Client: My target is the anaerobic benzoate catabolism transcriptional regulator from Bacteroidota, or possibly one domain of it: MNDILYRIGRRIVQIRTERGISQQDLAARCNFEKSNMSRIEYGRTNMTLVTLLTISRALGVKLRDLVDVE

The starting binder is an antibody Fv: VH: QVQLQQSGPRLVRPSQTLSLTCAISGDSISKQVSYWSWIRQSPSRGLEWLGRTYWDGNWNNDYAVSVKSRITVNPDTSRNQFTLQLNSVTPEDTALYYCARVQEIWKRRGLEKSFYWGQGTLVTVSS VL: QSALTQPASVSGSPGQSITISCTGTSSDIGDLFLVNWYQQHPDKAPKVLLYEDSKRPSGVSSRFSGSKSGNTASLTISGLQAEDQADYHCSSRTDDDLPVFGGGTKLTVL

The predicted pose of the binder on its target:
């Protein structure tokens, strides 16, 4: 469980950095606290699919792009 | 190819500020998903992570709780280096200091990490 | 007192397998998370052998393997060789995702 959450979190980091989006900017786009975004990016949070969808929309990608981590 | 070269004084008097520099060659300090850290090692406490700096569109810092009130890690993009400043040192700060880099890269096979260390600088805090 | 407990020393003969443990001892650590293992020869910087519990960086021998269960992680060295004689350190993360290290283990190859 934690392994998949970590891989998804690092996938988010990969996509946002490719698009020039800082952690602070992504958190703001999603209306998250910066600390909550940090926990997501390190796989400390078992986030909901709705949360992942919110992040995917903030990044301009599909939900599948965030979970393609195997 | 990427190399980290440390410099700075090896003797510091108690209550002064310990300052070390880590010069980077072979890549930019502003490289995405690259974390630039200071780590120290002493016989009594072993390895201790002190803090880091990194760029993601903003410069960010994280510091170990034990030194947070005394530490600053600063990037210097013009010289492609980063520094450690540790204020108000005591003999307990005597240690071998390393700078280090962790680089994250997504490849077709998934997330990979590369690790780089400076050569180490023994700093003695003594009258 | 280190946040992570390792045996002070272990020993083995060439060709044998040995295991070094790393156990969380602090409430700030809880279960171990993103365990790294480091090899350190005398007068050298540490070298990362394993990261994310069991992943090997490029250039690290498959003789080194890692596992983790709850608050305990293990490094296993198979086919022990004289050059494996070194200090070995583990690390994990605090609740705030800051690295913390174990006290280290001296491996002697007999």

Where does it sit on the target?

Consultant: Every structure and outcome here is a computational prediction, and none comes from an assay. H: and L: mark the antibody's heavy and light chains, and unprefixed residues belong to the target. Numbering runs sequentially along each chain rather than following an antibody scheme.

The site is mostly helical and rich in arginine. R10 forms a salt bridge with H:E104 and a hydrogen bond with H:Y35, while H:W106 and H:L111 lie against it. H:V33 touches V13 and T17, and H:D56 pairs with R16. The light chain meets Y6, Y42 and the loop residue R44.

Each variant is compared with the baseline, meaning the best design so far.

Client: Would H:W106S make the binder better?

Consultant: Probably not; it looks far worse. This CDR-H3 tryptophan rests against R10, R11, Q14 and V69. A broad indole ring suits both a valine and the long carbon stems of arginine and glutamine, and serine can cover little of that surface. The variant has no reliable pose, so lost packing is an inference from the baseline structure.

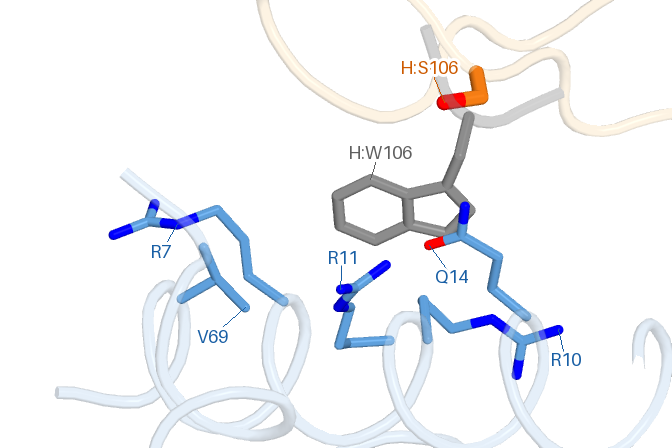
H:W106S is laid onto the baseline's pose, with the old side chain gray, the new one orange and target residues R7, R10, R11, Q14 and V69 blue. Only one of the repeated predictions is pictured each time, with dashes for its possible hydrogen bonds; the description keeps to bonds found in a majority of the models.

Client: Does H:W106T leave predicted binding unchanged?

Consultant: No, predicted binding falls sharply. Threonine has a methyl group that serine lacks, but it is still much too small to fill the tryptophan's place, and again the complex cannot be placed with confidence. Both mutations suggest that this spot needs a large side chain. H:W106 stays.

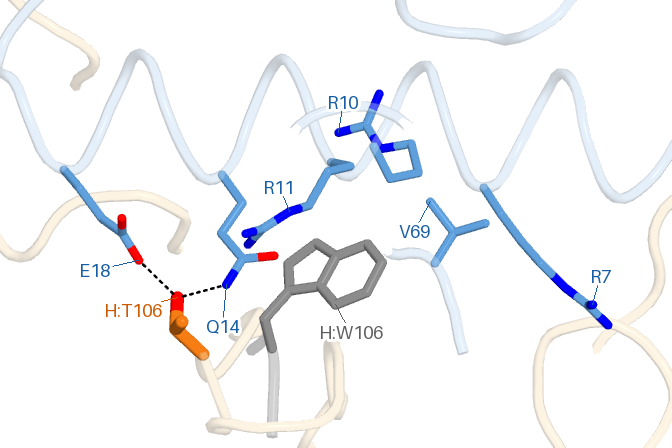
H:W106T is shown with target residues R7, R10, R11, Q14, E18 and V69.

Client: Does L:D95S make the modelled association less stable?

Consultant: No, predicted stability is about the same. Aspartate and serine alike only graze R44 from this CDR-L3 position, so there seems to be little to lose. Elsewhere, the L:I29 backbone gains a hydrogen bond to R44, and L:E52 loses contact with Y6. The mutation is not carried forward.

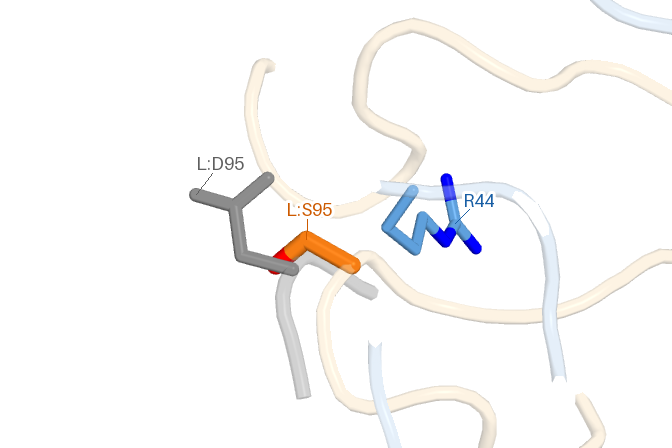
L:D95S is shown with target residue R44.

Client: Imagine a version that differs from the baseline only by L:F33T. How would its expected affinity compare?

Consultant: Its predicted affinity is roughly unchanged. The CDR-L1 phenylalanine lies against R44, which threonine hardly reaches. Hydrogen bonds also appear from H:Q32 to the T17 backbone and from H:W106 to Q14. Either the ring contributes little or those bonds offset its loss. The starting design remains the baseline.

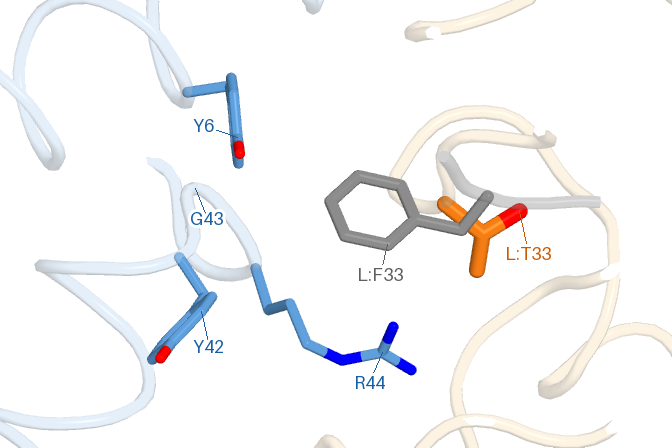
L:F33T is shown with target residues Y6, Y42, G43 and R44.

Client: Is L:D97Y predicted to strengthen or weaken binding?

Consultant: It is predicted to weaken it. This CDR-L3 aspartate touches Y42 and R44 and forms a salt bridge with the arginine. Tyrosine removes the negative charge and adds bulk. Either could hurt, and the variant's pose is too uncertain to say where the ring goes. L:D97 stays.

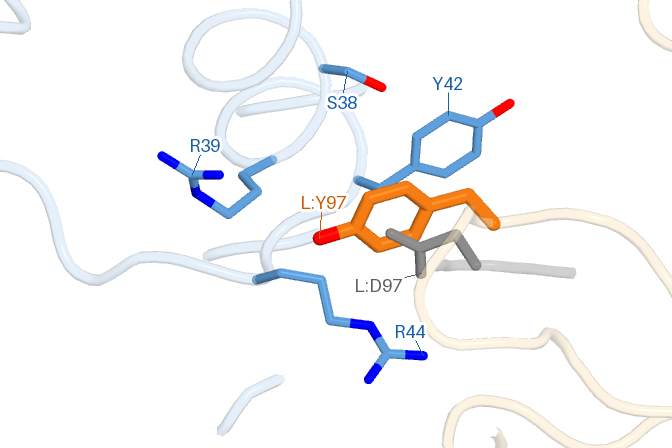
L:D97Y is shown with target residues S38, R39, Y42 and R44.

Client: Would H:E104Q improve the binder?

Consultant: Probably not; it looks much worse. The CDR-H3 glutamate forms a salt bridge with R10. Glutamine has nearly the same shape and can still make hydrogen bonds, but it is neutral. No dependable pose emerges, although such a large loss from so similar a side chain points to the charge. The glutamate is kept.

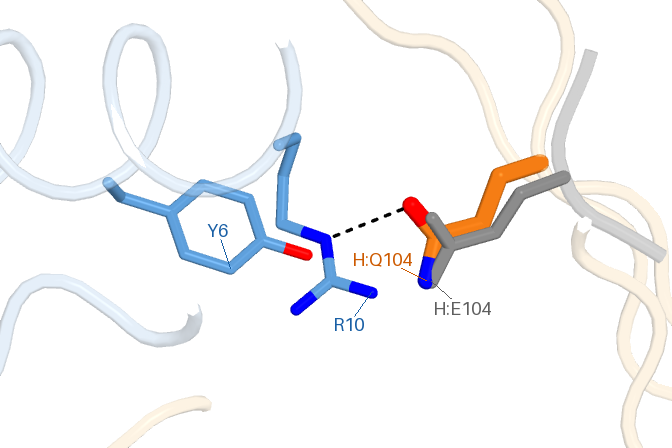
H:E104Q is shown with target residues Y6 and R10.

Client: Does H:Y35Q leave computed binding where it is?

Consultant: No, computed binding drops a long way. The CDR-H1 tyrosine hydrogen-bonds to R10, with a rigid ring holding its hydroxyl in place. Glutamine is shorter and more flexible, so it may be unable to reproduce that geometry. This is tentative, since the variant gives no trustworthy pose. The baseline is unchanged.

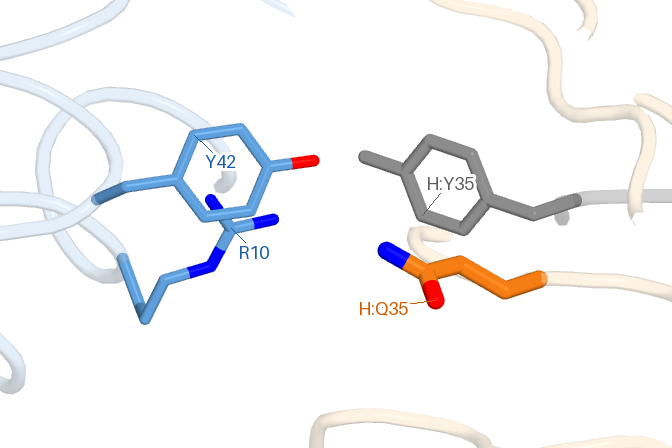
H:Y35Q is shown with target residues R10 and Y42.

Client: Does L:F33E make the modelled complex less stable?

Consultant: No, it is predicted to become far more stable. Where phenylalanine only leans on R44, glutamate forms a salt bridge with it. Around the mutation, L:R93 gains contact with R44 and a hydrogen bond to the Y42 backbone. H:Q32 also bonds to the T17 backbone, while L:E52 loses its contact with Y6.

Threonine removes the ring too, and brings the same H:Q32 bond with no net benefit, so the negative charge is the likely cause. The L:F33E variant becomes the baseline.

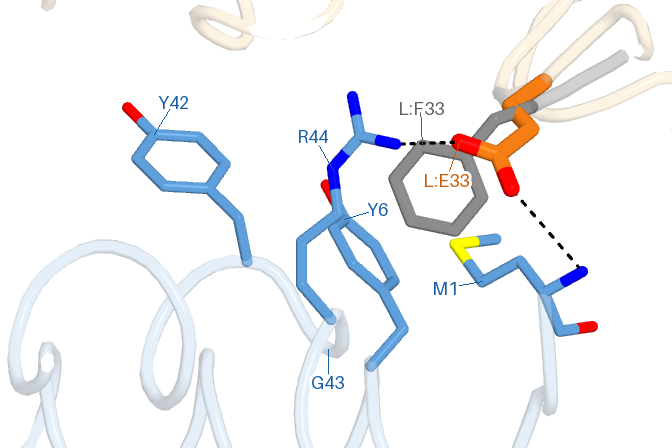
L:F33E is shown with target residues M1, Y6, Y42, G43 and R44.

Client: Suppose the only difference from this new baseline is L:L34K. How would predicted affinity compare?

Consultant: It is predicted to be much lower. The CDR-L1 leucine sits against Y6. Lysine keeps that contact and adds a salt bridge to D3, but L:R93 loses both its bond to the Y42 backbone and its contact with R44. Those losses may matter, as may the cost of partly burying a charge where leucine fits. A new salt bridge does not guarantee a better design, and L:L34 stays.

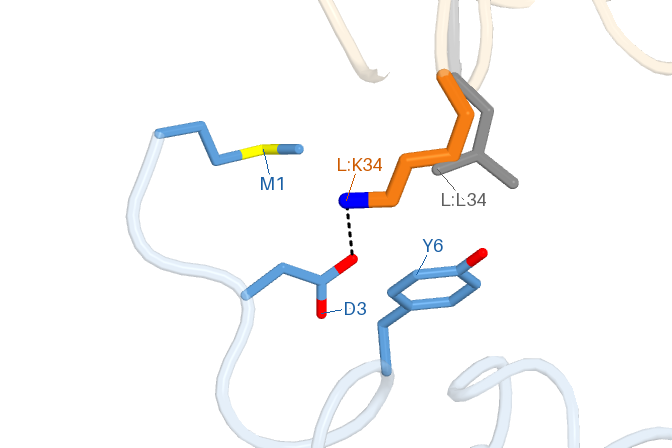
L:L34K is shown with target residues M1, D3 and Y6.

Client: Is H:V33L expected to strengthen or weaken binding?

Consultant: It is expected to strengthen it. In the current baseline, this CDR-H1 valine touches V13. Leucine keeps that contact and extends to Q14. Its extra carbon plausibly covers more of the helix surface without adding a polar group that needs a partner. H:V33L joins L:F33E in the baseline.

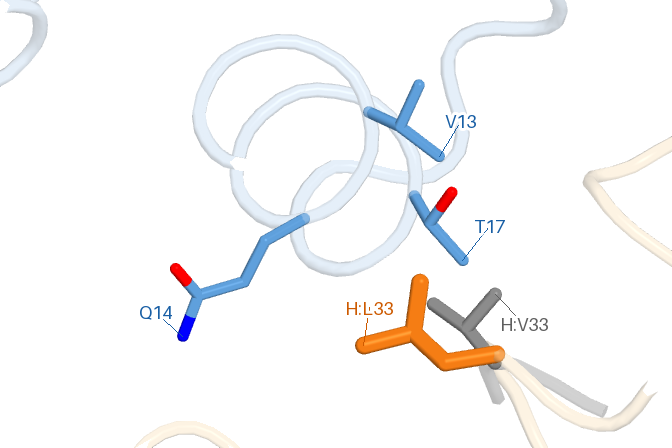
H:V33L is shown with target residues V13, Q14 and T17.

Client: Would L:D97Q make the binder better?

Consultant: Probably not; it looks worse. Glutamine retains the aspartate's contact with Y42 but loses its salt bridge to R44. L:D95 now pairs with R44 instead, apparently without making up the difference. Since tyrosine also does worse here, the common factor seems to be the missing charge at this particular position. The aspartate is retained.

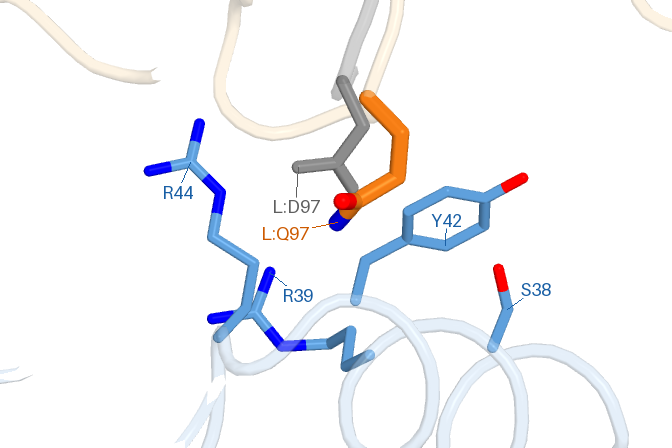
L:D97Q is shown with target residues S38, R39, Y42 and R44.

Client: Does L:E33S leave predicted binding unchanged?

Consultant: No, predicted binding goes down. The glutamate's salt bridge disappears, and the short, neutral serine scarcely meets R44. The loop picks up other contacts, with the L:D31 backbone hydrogen-bonding to N2 and L:L32 resting on R44, but these appear insufficient. Together with the phenylalanine and threonine comparison, this supports charge as the useful feature. L:E33 stays.

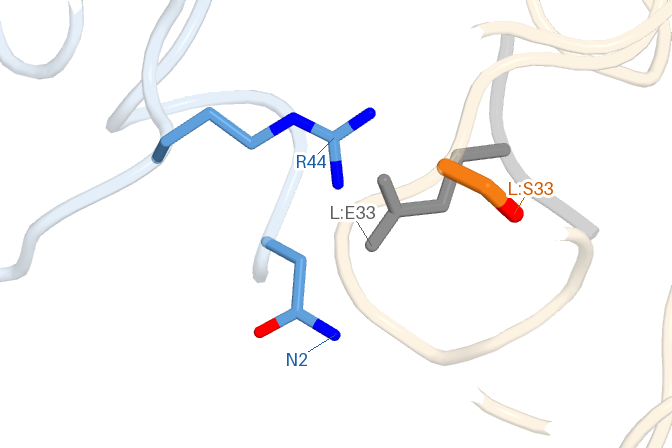
L:E33S is shown with target residues N2 and R44.

Client: Does H:Y35T make the modelled association less stable?

Consultant: Yes, it is predicted to be far less stable. The tyrosine's hydrogen bond to R10 is gone, and threonine makes no lasting contact with the target. The bonds from H:Q32 to the T17 backbone and from H:R52 to Y42 are lost as well. As with glutamine, being polar seems not to be enough: the tyrosine may supply both reach and support for its surroundings. It remains in the baseline.

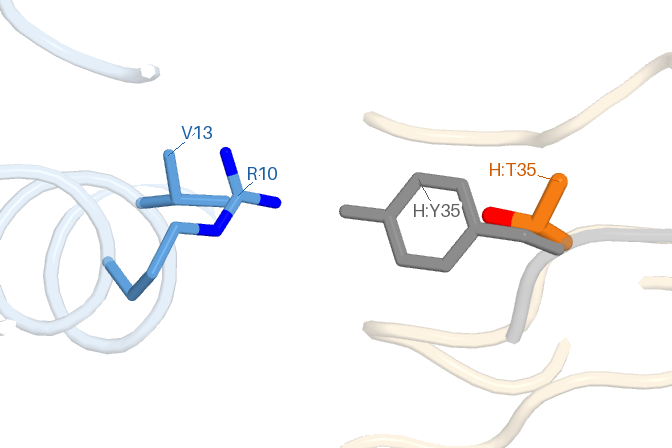
H:Y35T is shown with target residues R10 and V13.

Client: Picture the baseline with just L:D95Q added. How would its computed affinity compare?

Consultant: Computed affinity is comparable. Glutamine, like aspartate, only brushes R44. This agrees with the serine variant and suggests that an acid near the arginine adds little unless it is placed to pair with it. The baseline keeps L:D95.

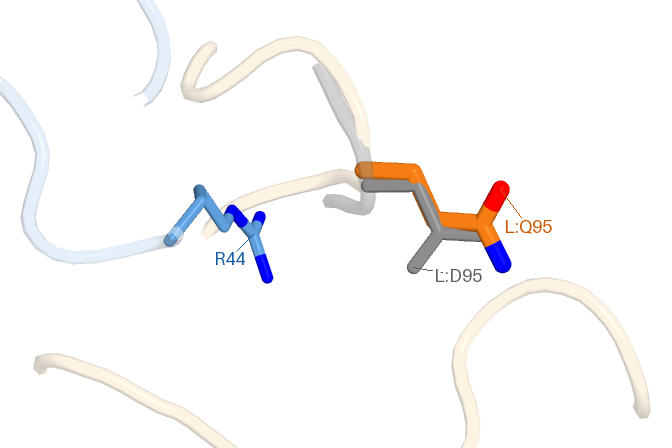
L:D95Q is shown with target residue R44.

Client: Is H:R108G predicted to strengthen or weaken binding?

Consultant: It is predicted to strengthen it. This CDR-H3 arginine has no persistent contact with the target, whereas glycine makes a backbone hydrogen bond to R11. Its neighbour H:R109 also settles against D68 and V69, forming a salt bridge with D68.

Glycine may let the loop adopt a better-fitting shape, and removing a positive charge may ease repulsion from the arginine-rich helix. This variant cannot separate those explanations. H:R108G is carried forward.

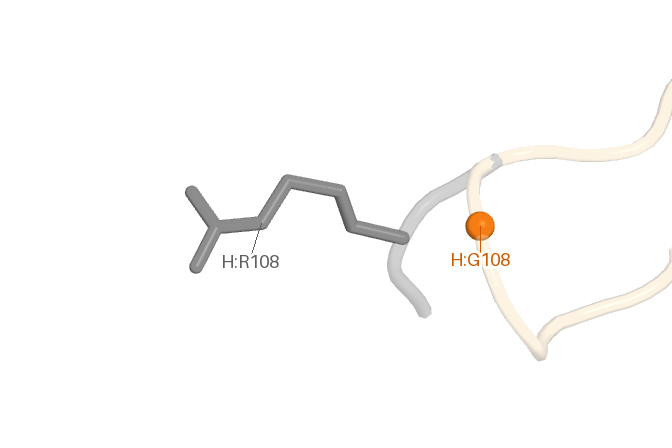
H:R108G is shown in close-up, with no target residue near enough to be drawn.

Client: Which design is best overall?

Consultant: The one carrying L:F33E, H:V33L and H:R108G: VH: QVQLQQSGPRLVRPSQTLSLTCAISGDSISKQLSYWSWIRQSPSRGLEWLGRTYWDGNWNNDYAVSVKSRITVNPDTSRNQFTLQLNSVTPEDTALYYCARVQEIWKGRGLEKSFYWGQGTLVTVSS VL: QSALTQPASVSGSPGQSITISCTGTSSDIGDLELVNWYQQHPDKAPKVLLYEDSKRPSGVSSRFSGSKSGNTASLTISGLQAEDQADYHCSSRTDDDLPVFGGGTKLTVL

It ranks far above the start, and its interface is predicted with confidence. In its modelled complex, H:R109 also engages E70 through a salt bridge and a backbone-to-backbone hydrogen bond. Some like charges remain close together: L:D53 with D3, L:K55 with R7, and L:R93 with R44. None of the variants mutates those binder residues, so any cost is unknown.

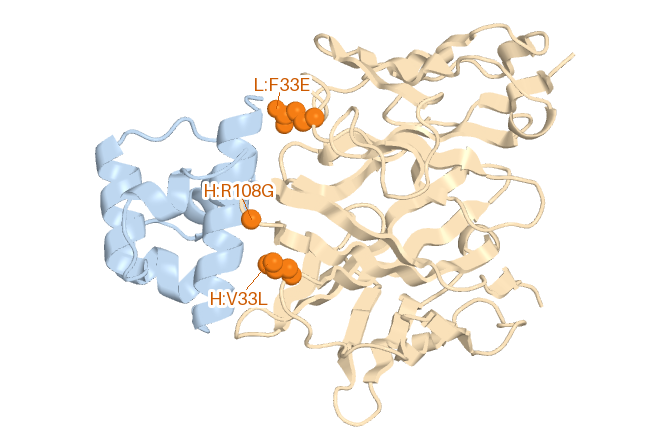
The whole final complex is shown with the target pale blue, the binder pale orange and the side chains that differ from the start as orange spheres.

Client: So what does this target want from a binder?

Consultant: The predictions favor acids placed to pair directly with its arginines: H:E104 with R10, and L:E33 and L:D97 with R44. Around R10 they also favor large aromatics, with tryptophan at H:106 for broad packing and tyrosine at H:35 for a well-positioned hydrogen bond. Leucine suits H:33, against V13 and Q14, and L:34, against Y6. Glycine is preferred to arginine at H:108, where it appears to help H:R109 reach the target's acidic end. L:95 tolerates serine or glutamine.

They argue against shrinking those aromatics, neutralizing the paired acids, or putting lysine at L:34, even though it finds a salt bridge there.